Student: The target is a DUF952 domain-containing protein from Actinomycetota: MTRLLHITERALWDAAREAGTYEMSTRGKTLGDVGFIHCSLPEQLPGVAAFLYGGYDGPDELVVLDIDSARVTAPVRFEAARPGAEEFPHIYGPLPVDAVVEVSPWGAS

The starting antibody Fv, numbered sequentially along each chain, is: VH: QVQLQESGPGLVKPSETLSLTCSISGVSISNLYLSWIRQSPGKGLEWIGYILSTGITNYNPSLKSRLTISVDTSKNQFSLKITSVTAADTAVYYCASSESEFSLSFEYWGQGTPVTVSS VL: EIVLTQSPATLSVSPGGRASLSCRASQSIGRYLSWYQQKPGQAPRLVIYGASRLATDISPRFSGSRSGTDFNLTISRMQSGDFAVYFCQQDMSAQLTFGQGTKLEIK

Predicted complex (target, then binder):
């Protein structure tokens, strides 16, 4: 059972809770734009957050979705963008909201 | 070392289809953003669209109705078709690839291929 | 649609001097701004990504900065190879856009 993490804006998570599925990939891009939801292992998240949200000036709170990979209905693949690059977990389809077992604030510092 | 090379006809008649192929060597095309970008005199750079190895595409809305981008992962190639071309489609066409899955910053470019739409 | 407006259209700088090029986004794009250098007859070359990060094999004489939706490219100690057209490009959304370019020419 692998814990997968995904950083997002609280408003996007709130909308997903009402819709039943989460369908964003990375900041500014949807599941439909990319084909998968970009996730991180716990040790990868600080670097990903710095890259995607460094200097974030949006009005919203950033949150981390803690995903139980056993509850994910779409294929999960660990992939790098190119040979020798760092691999990240990718969820190839909509994420059921009940696969998210915890939501935590990010960027309190 | 990553190399991209455009190929295809340099002259296309009006109302016909522009068709180009980009061949990629030195990298697998999985999880990279593979894009077509064109540059015409006086218009600068115009992003046409991208494709991922899974077949997911995004197109410039101004071209979307005439545009097809396809990928063939077995040949490490992706292609562009623009139907019903006019003189406005005359440009130098570039293929380009991202290096990262986090952003569409194009580290790798082909050398460009000029395409003229003329009778 | 996110519009990128570059200024000035043309900038004249003496060799050894310092150039500062501006790109303004029509809405917030975070740090999702890249800069490209293009010499005549060549493809664009990535010089800055993520607003301020140097691309591979680019001289640290190039630097990028961001203040809100305003982005700058600075080139110190201008060399002959730096005189080119420079484009900014955003990828905050999946609909990518480029600025119209700034021509950097020898004074």
């Amino acid at each position: 059972m692998t814990r997968l993490l995904h950083i997002t804006e609280r408003a996007l998570w709130d909308a997903a809770r009402e819709a039943g599925t989460y369908e964003m990939s990375t900041r500014g891009k949807t599941l439909g734009d990319v084909g998968f939801i970009h996730c991180s292992l716990p040790e990868q998240l600080p670097g990903v957050a710095a890259f995607l949200y460094g200097g974030y000036d949006g009005p919203d709170e950033l949150v981390v979705l803690d995903i139980d990979s056993a509850r994910v209905t779409a294929p999960v693949r660990f992939e790098a963008a190119r040979p020798g690059a760092e691999e990240f977990p990718h969820i190839y389809g909509p994420l059921p909201v009940d696969a998210v077992v915890e939501v935590s604030p990010w960027g309190a510092s | 070392q990553v190399q991209l090379q455009e190929s295809g006809p340099g002259l296309v008649k009006p109302s016909e289809t522009l068709s180009l192929t980009c061949s990629i060597s030195g990298v697998s095309i999985s999880n990279l953003y593979l894009s077509w970008i064109r540059q015409s005199p006086g218009k600068g750079l115009e992003w046409i669209g991208y494709i991922l190895s899974t077949g997911i595409t995004n197109y410039n809305p101004s071209l979307k109705s005439r545009l097809t981008i396809s990928v063939d992962t077995s040949k490490n190639q992706f292609s562009l078709k623009i139907t019903s071309v006019t003189a406005a489609d005359t440009a130098v066409y570039y293929c380009a690839s991202s290096e990262s899955e986090f952003s569409l910053s194009f580290e790798y470019w082909g050398q460009g291929t000029p395409v003229t739409v003329s009778s | 649609e996110i519009v990128l407006t570059q200024s000035p259209a043309t900038l004249s700088v003496s060799p050894g001097g310092r150039a500062s090029l501006s790109c303004r986004a029509s809405q917030s794009i975070g740090r999702y701004l890249s800069w490209y250098q293009q010499k005549p007859g060549q493809a664009p070359r990535l010089v800055i990504y993520g607003a301020s990060r140097l691309a591979t094999d680019i001289s640290p004489r190039f630097s990028g900065s961001r203040s809100g939706t305003d982005f700058n490219l600075t080139i110190s100690r201008m060399q002959s190879g730096d005189f080119a057209v420079y484009f900014c490009q955003q990828d905050m959304s999946a609909q990518l856009t480029f600025g119209q370019g700034t021509k950097l020419e020898i004074k």

Tutor: The structures are computed models, so every effect on binding is a prediction, not a measurement.

Student: What does N to G at position 31 of VH do?

Tutor: In CDR-H1, N31 rests against target E79 and hydrogen-bonds to the backbone of A80. The substitution is predicted to impair binding severely, leaving no reliable pose. Glycine probably gives up those contacts and loosens the loop.

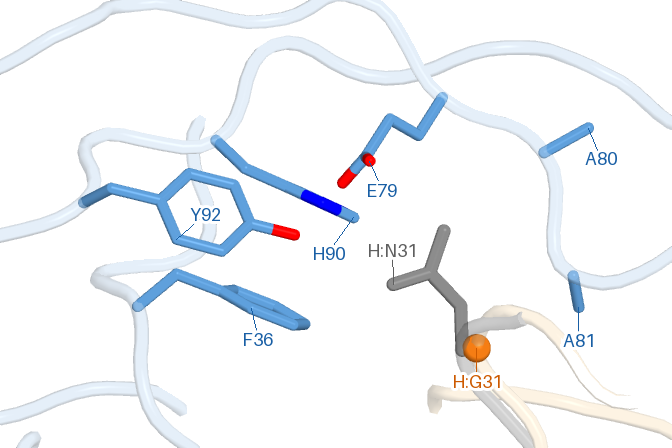
VH N to G at position 31 near target E79 and A80, with the old side chain gray, the new orange and target residues blue. The close-ups each come from a single predicted structure, whose polar contacts are dashed; a bond that most other predictions lack is treated as absent in the text.

Student: And E to H at VH position 101?

Tutor: This CDR-H3 glutamate meets target H38 and hydrogen-bonds to H90. Histidine is predicted to impair binding greatly, and its placement is uncertain. The target's histidines plausibly suit a carboxylate better than another ring.

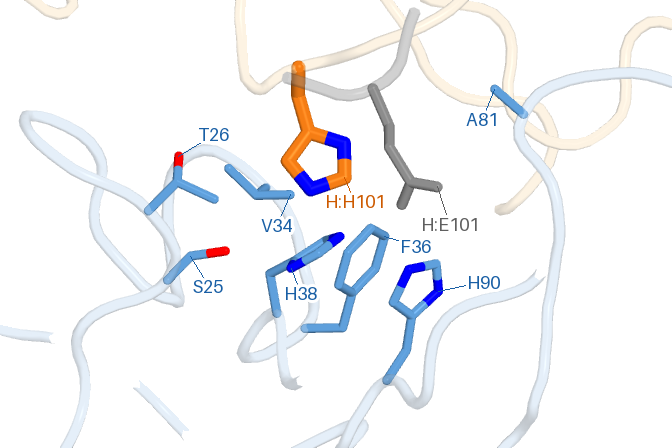
VH E to H at position 101, overlaid on the reference, near target H38 and H90.

Student: What about L to I at VH position 52?

Tutor: The leucine, in CDR-H2, lies against target V34. Small as it looks, the substitution is predicted to impair binding sharply, with no dependable pose. Branching nearer the backbone may spoil the fit.

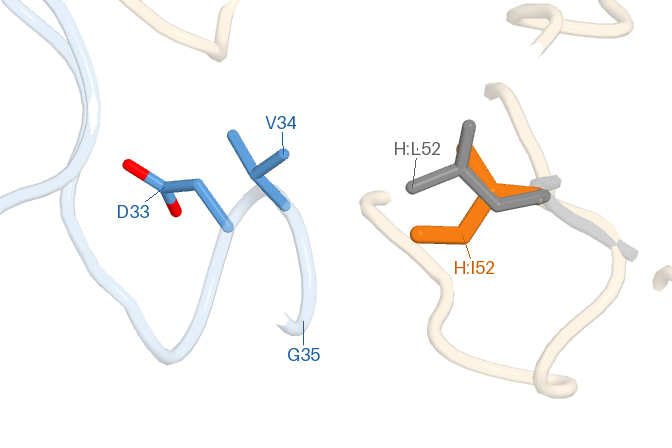
VH L to I at position 52 beside target V34.

Student: In VL, what about M to L at position 92?

Tutor: M92, in CDR-L3, leans on target R27. Leucine is predicted to improve binding and becomes the reference. It keeps that contact, and its backbone gains a hydrogen bond to target K29, though VL R31 loses one to target A50. The less flexible side chain may settle the loop.

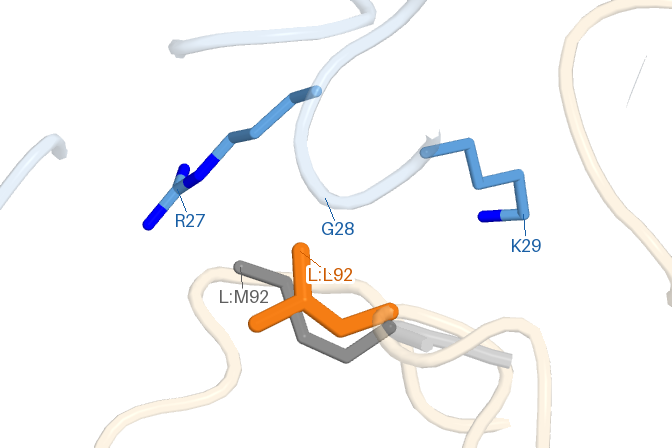
VL M to L at position 92 near target R27 and K29.

Student: How does S to Y at VH position 100 fare?

Tutor: This CDR-H3 serine only grazes target A81. Tyrosine is predicted to impair binding heavily, and no convincing pose emerges. There may be too little room for a ring.

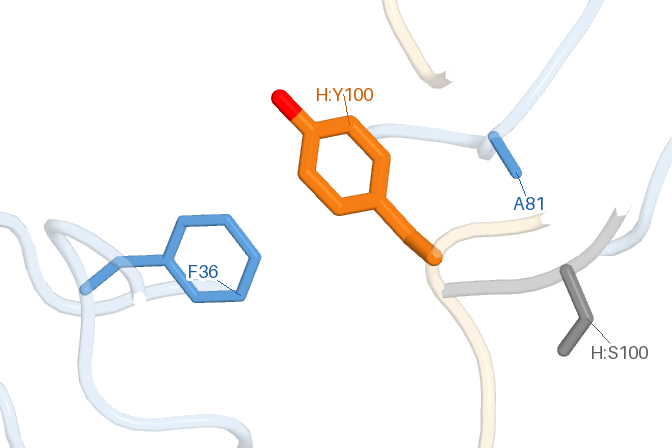
VH S to Y at position 100, overlaid on the reference, near target F36 and A81.

Student: And F to N at VH position 102?

Tutor: From CDR-H3, F102 nestles among target H38, V48, F51, L52 and F88. The substitution is predicted to impair binding drastically, leaving the pose unresolved. A small amide presumably cannot fill this largely hydrophobic pocket.

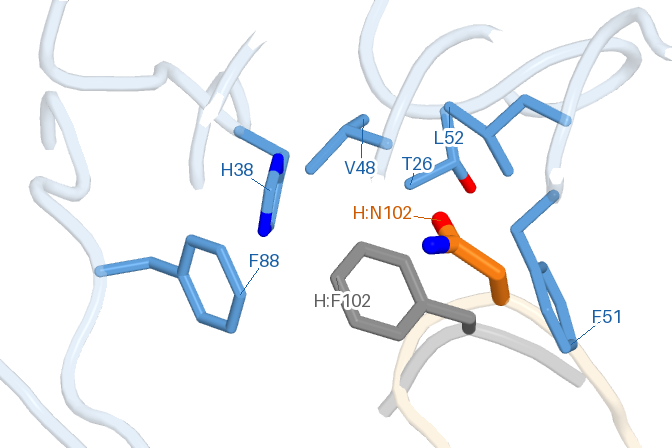
VH F to N at position 102, overlaid on the reference, among target V48, F51, L52 and F88.

Student: What if VH takes S to F at position 100?

Tutor: Again the serine just brushes target A81. Phenylalanine is predicted to impair binding. It hardly reaches target A81 and R82, and although VH E101 gains target F88, VH N31, L32 and S103 lose contacts. Bulk here seems to displace neighbors, which would fit tyrosine too.

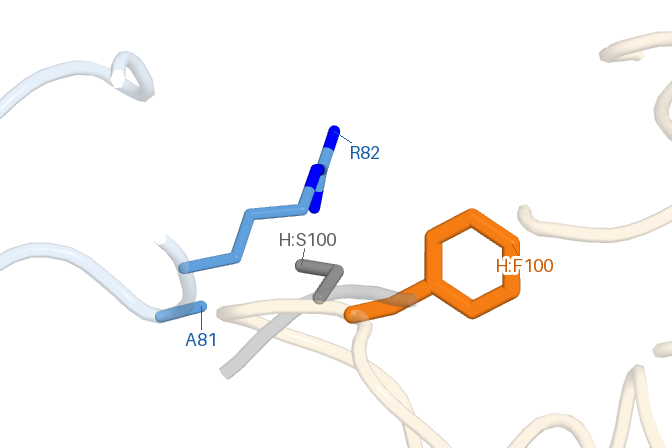
VH S to F at position 100 near target A81 and R82.

Student: What about Y to L at VH position 33?

Tutor: Y33, in CDR-H1, has only faint contact with target K29 and V34. Leucine is predicted to impair binding severely, with no trustworthy pose. Such light contacts do not explain this; perhaps the ring supports the antibody's own loops.

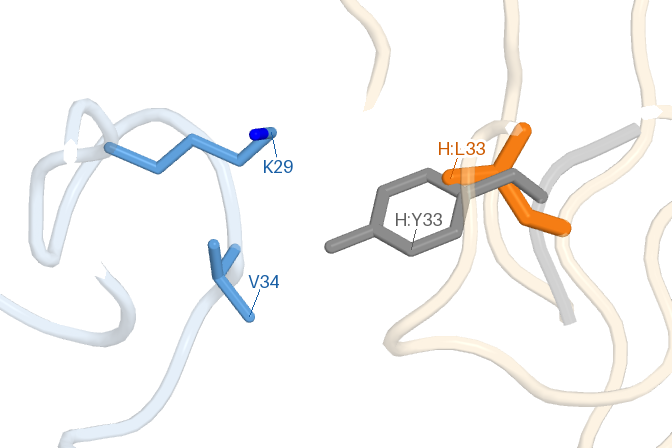
VH Y to L at position 33, overlaid on the reference, near target K29 and V34.

Student: And L to Y at VL position 92?

Tutor: The leucine touches target R27, and its backbone bonds to K29. This trial is predicted to impair binding. Tyrosine contacts target R27 and G28, and VH I56 gains target V34, but the K29 bond disappears, perhaps because the ring shifts the backbone.

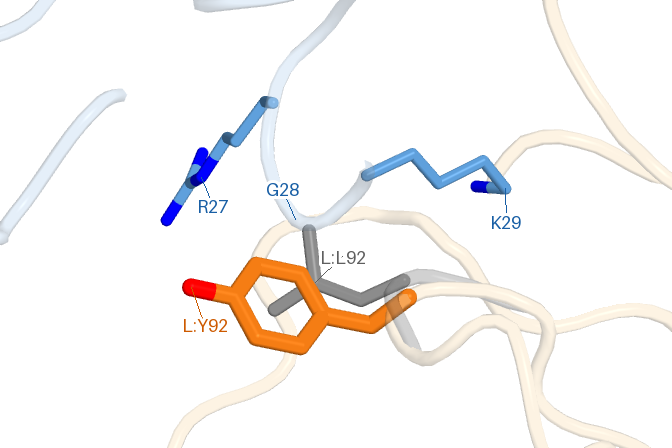
VL L to Y at position 92 near target R27, G28 and K29.

Student: What does L to S at VH position 32 do?

Tutor: This CDR-H1 leucine sits against target A81. Serine is predicted to impair binding. It scarcely reaches that alanine, and VH E101 loses contact with it too, suggesting that leucine's nonpolar bulk holds this patch together.

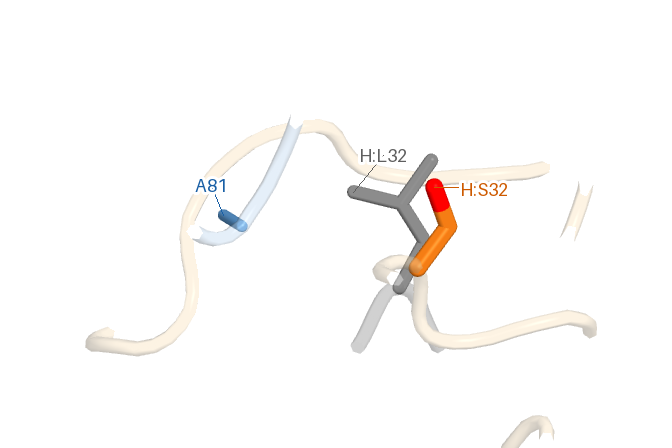
VH L to S at position 32 beside target A81.

Student: How about L to K at VL position 92?

Tutor: The reference leucine engages target R27 and K29. Lysine is predicted to impair binding greatly, and the complex cannot be placed reliably. Repulsion from those positive residues is a likely cause.

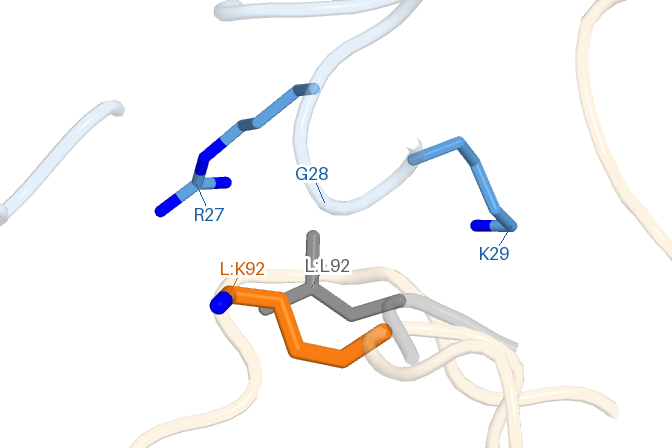
VL L to K at position 92 near target R27 and K29.

Student: And L to F at that same VL position 92?

Tutor: The same R27 contact and K29 bond are at stake. Phenylalanine is predicted to impair binding sharply. It loses both, only skimming target G28 and K29, and VL Y32 loses its packing against target L52, despite some new VH contacts. Rings seem to fit poorly, though the contacts leave unclear why this one fares worse than tyrosine.

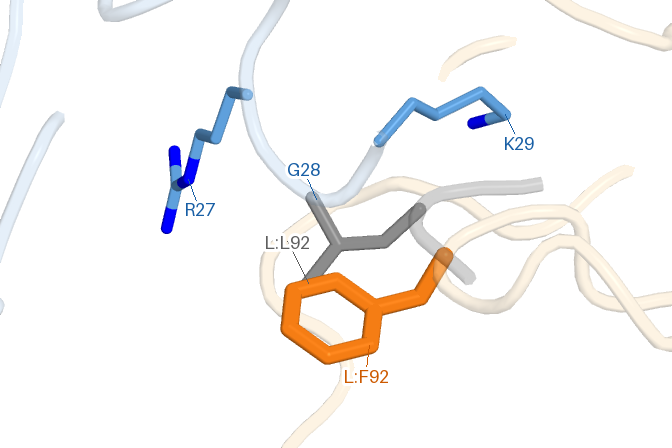
VL L to F at position 92 near target R27, G28 and K29.

Student: What about F to D at VH position 102?

Tutor: The ring occupies the pocket lined by target V48, F51, L52 and F88. Aspartate is predicted to impair binding drastically, giving no credible pose. Like asparagine it probably leaves a cavity, and burying its charge would add to the cost.

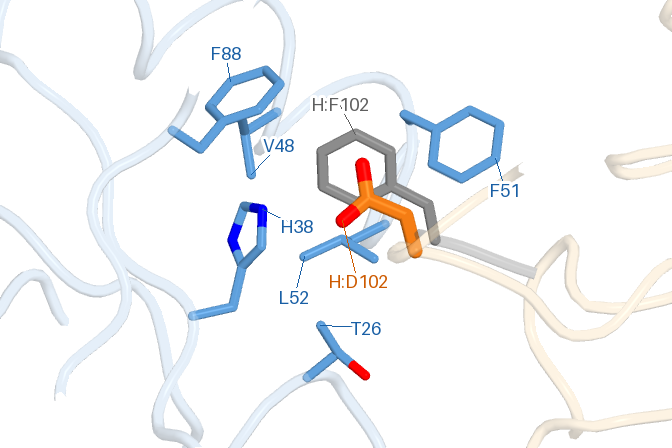
VH F to D at position 102 among target V48, F51, L52 and F88.

Student: And Y to R at VH position 50?

Tutor: Y50, in CDR-H2, hydrogen-bonds to the backbone of target D33. Arginine is predicted to impair binding heavily, with the pose left in doubt. It may miss that bond while bringing positive charge near target K29.

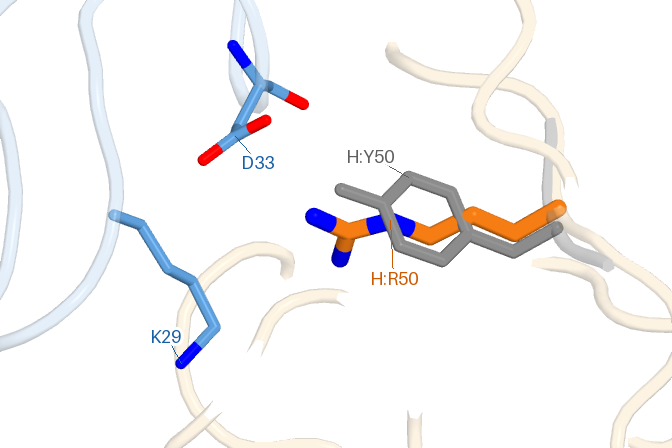
VH Y to R at position 50, overlaid on the reference, near target K29 and D33.

Student: What happens with N to M at VH position 31?

Tutor: In the reference, the asparagine bonds to the backbone of target A80. Methionine is predicted to improve binding and is carried forward. It lies across target F36, E79, A80 and A81 and makes a backbone-to-backbone hydrogen bond with A81, while VH I56 gains target V34. A long, uncharged side chain apparently covers surface that asparagine and glycine cannot.

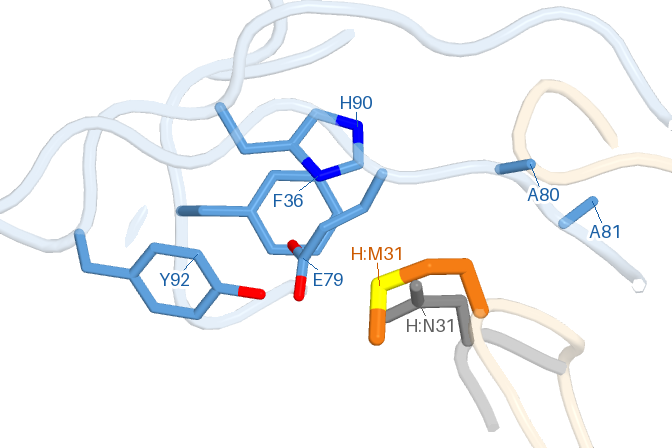
VH N to M at position 31 near target F36, E79, A80 and A81.

Student: And V to F at VH position 27?

Tutor: This CDR-H1 valine touches target R82. The substitution is predicted to improve binding, so it joins the reference. The ring meets target R82 and P83, and VL R31 regains its bond to target A50. A broad aromatic face likely suits arginine and proline.

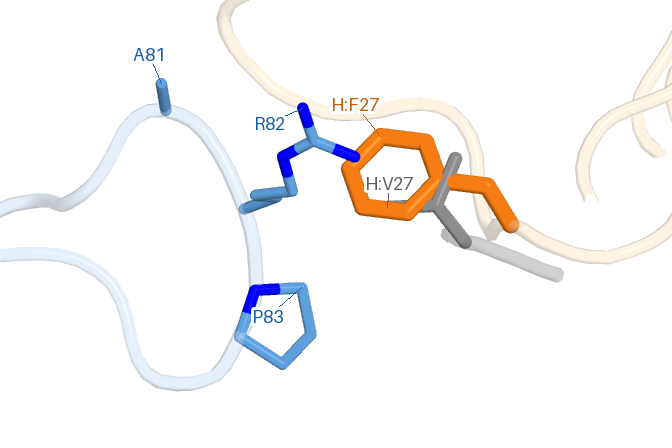
VH V to F at position 27 near target R82 and P83.

Student: What about M to K at VH position 31?

Tutor: Methionine spans target F36, E79, A80 and A81. Lysine is predicted to impair binding severely. It forms a salt bridge with target E79 and a hydrogen bond to Y92, but loses F36 and A80, while VL R31 lets go of target A50 and G54. The new polar contacts apparently cannot repay those losses.

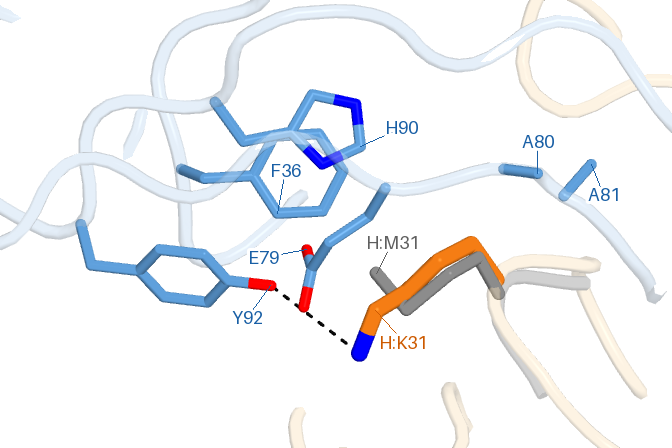
VH M to K at position 31 near target F36, E79 and Y92.

Student: And L to A at VH position 52?

Tutor: The leucine still rests on target V34. Alanine is predicted to impair binding, though less than isoleucine does in its trial. It hardly reaches V34; VH T54 gains contacts with target V34, G35 and F36, but VH L32, N58 and E101 lose some. Both leucine's reach and its shape seem to matter.

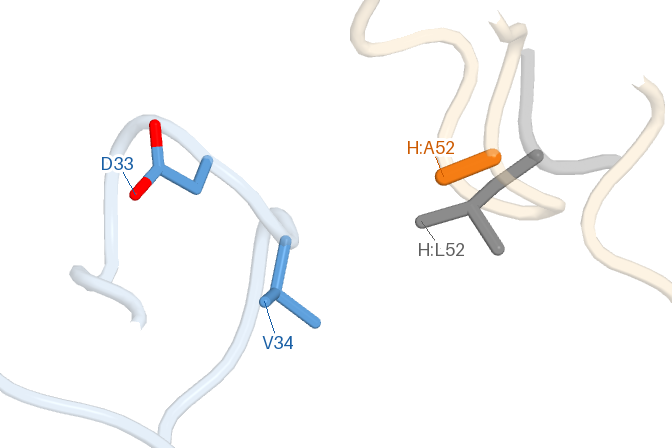
VH L to A at position 52 near target D33 and V34.

Student: Which design is best overall, and what does this target want?

Tutor: It combines M to L at VL position 92, N to M at VH position 31 and V to F at VH position 27, and is predicted to improve binding greatly over the start, with a confidently modeled interface: VH: QVQLQESGPGLVKPSETLSLTCSISGFSISMLYLSWIRQSPGKGLEWIGYILSTGITNYNPSLKSRLTISVDTSKNQFSLKITSVTAADTAVYYCASSESEFSLSFEYWGQGTPVTVSS VL: EIVLTQSPATLSVSPGGRASLSCRASQSIGRYLSWYQQKPGQAPRLVIYGASRLATDISPRFSGSRSGTDFNLTISRMQSGDFAVYFCQQDLSAQLTFGQGTKLEIK

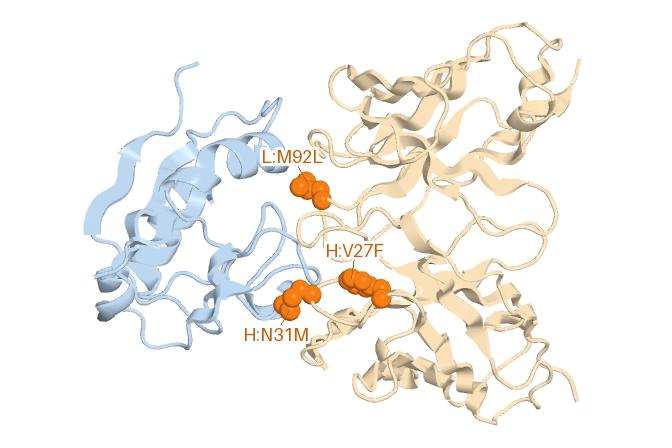
The whole final complex, target pale blue and binder pale orange, with side chains that differ from the start as orange spheres.

Tutor: The predictions favor an aromatic ring at VH 102 in the target's hydrophobic pocket, and glutamate at VH 101 facing target H38 and H90. Along target E79 to P83, they favor nonpolar side chains: phenylalanine at VH 27, methionine at 31 and leucine at 32, with a small serine at 100. Near target R27 to V34, they favor leucine at VL 92 and VH 52, and tyrosine at VH 33 and 50. Salt bridges from VH E99 to target R82 and VL R66 to target D57 persist but are untested.

They disfavor small polar residues at VH 102, rings at VH 100 or VL 92, positive charge at VH 31, VH 50 or VL 92, and shrinking VH 31, 32 or 52.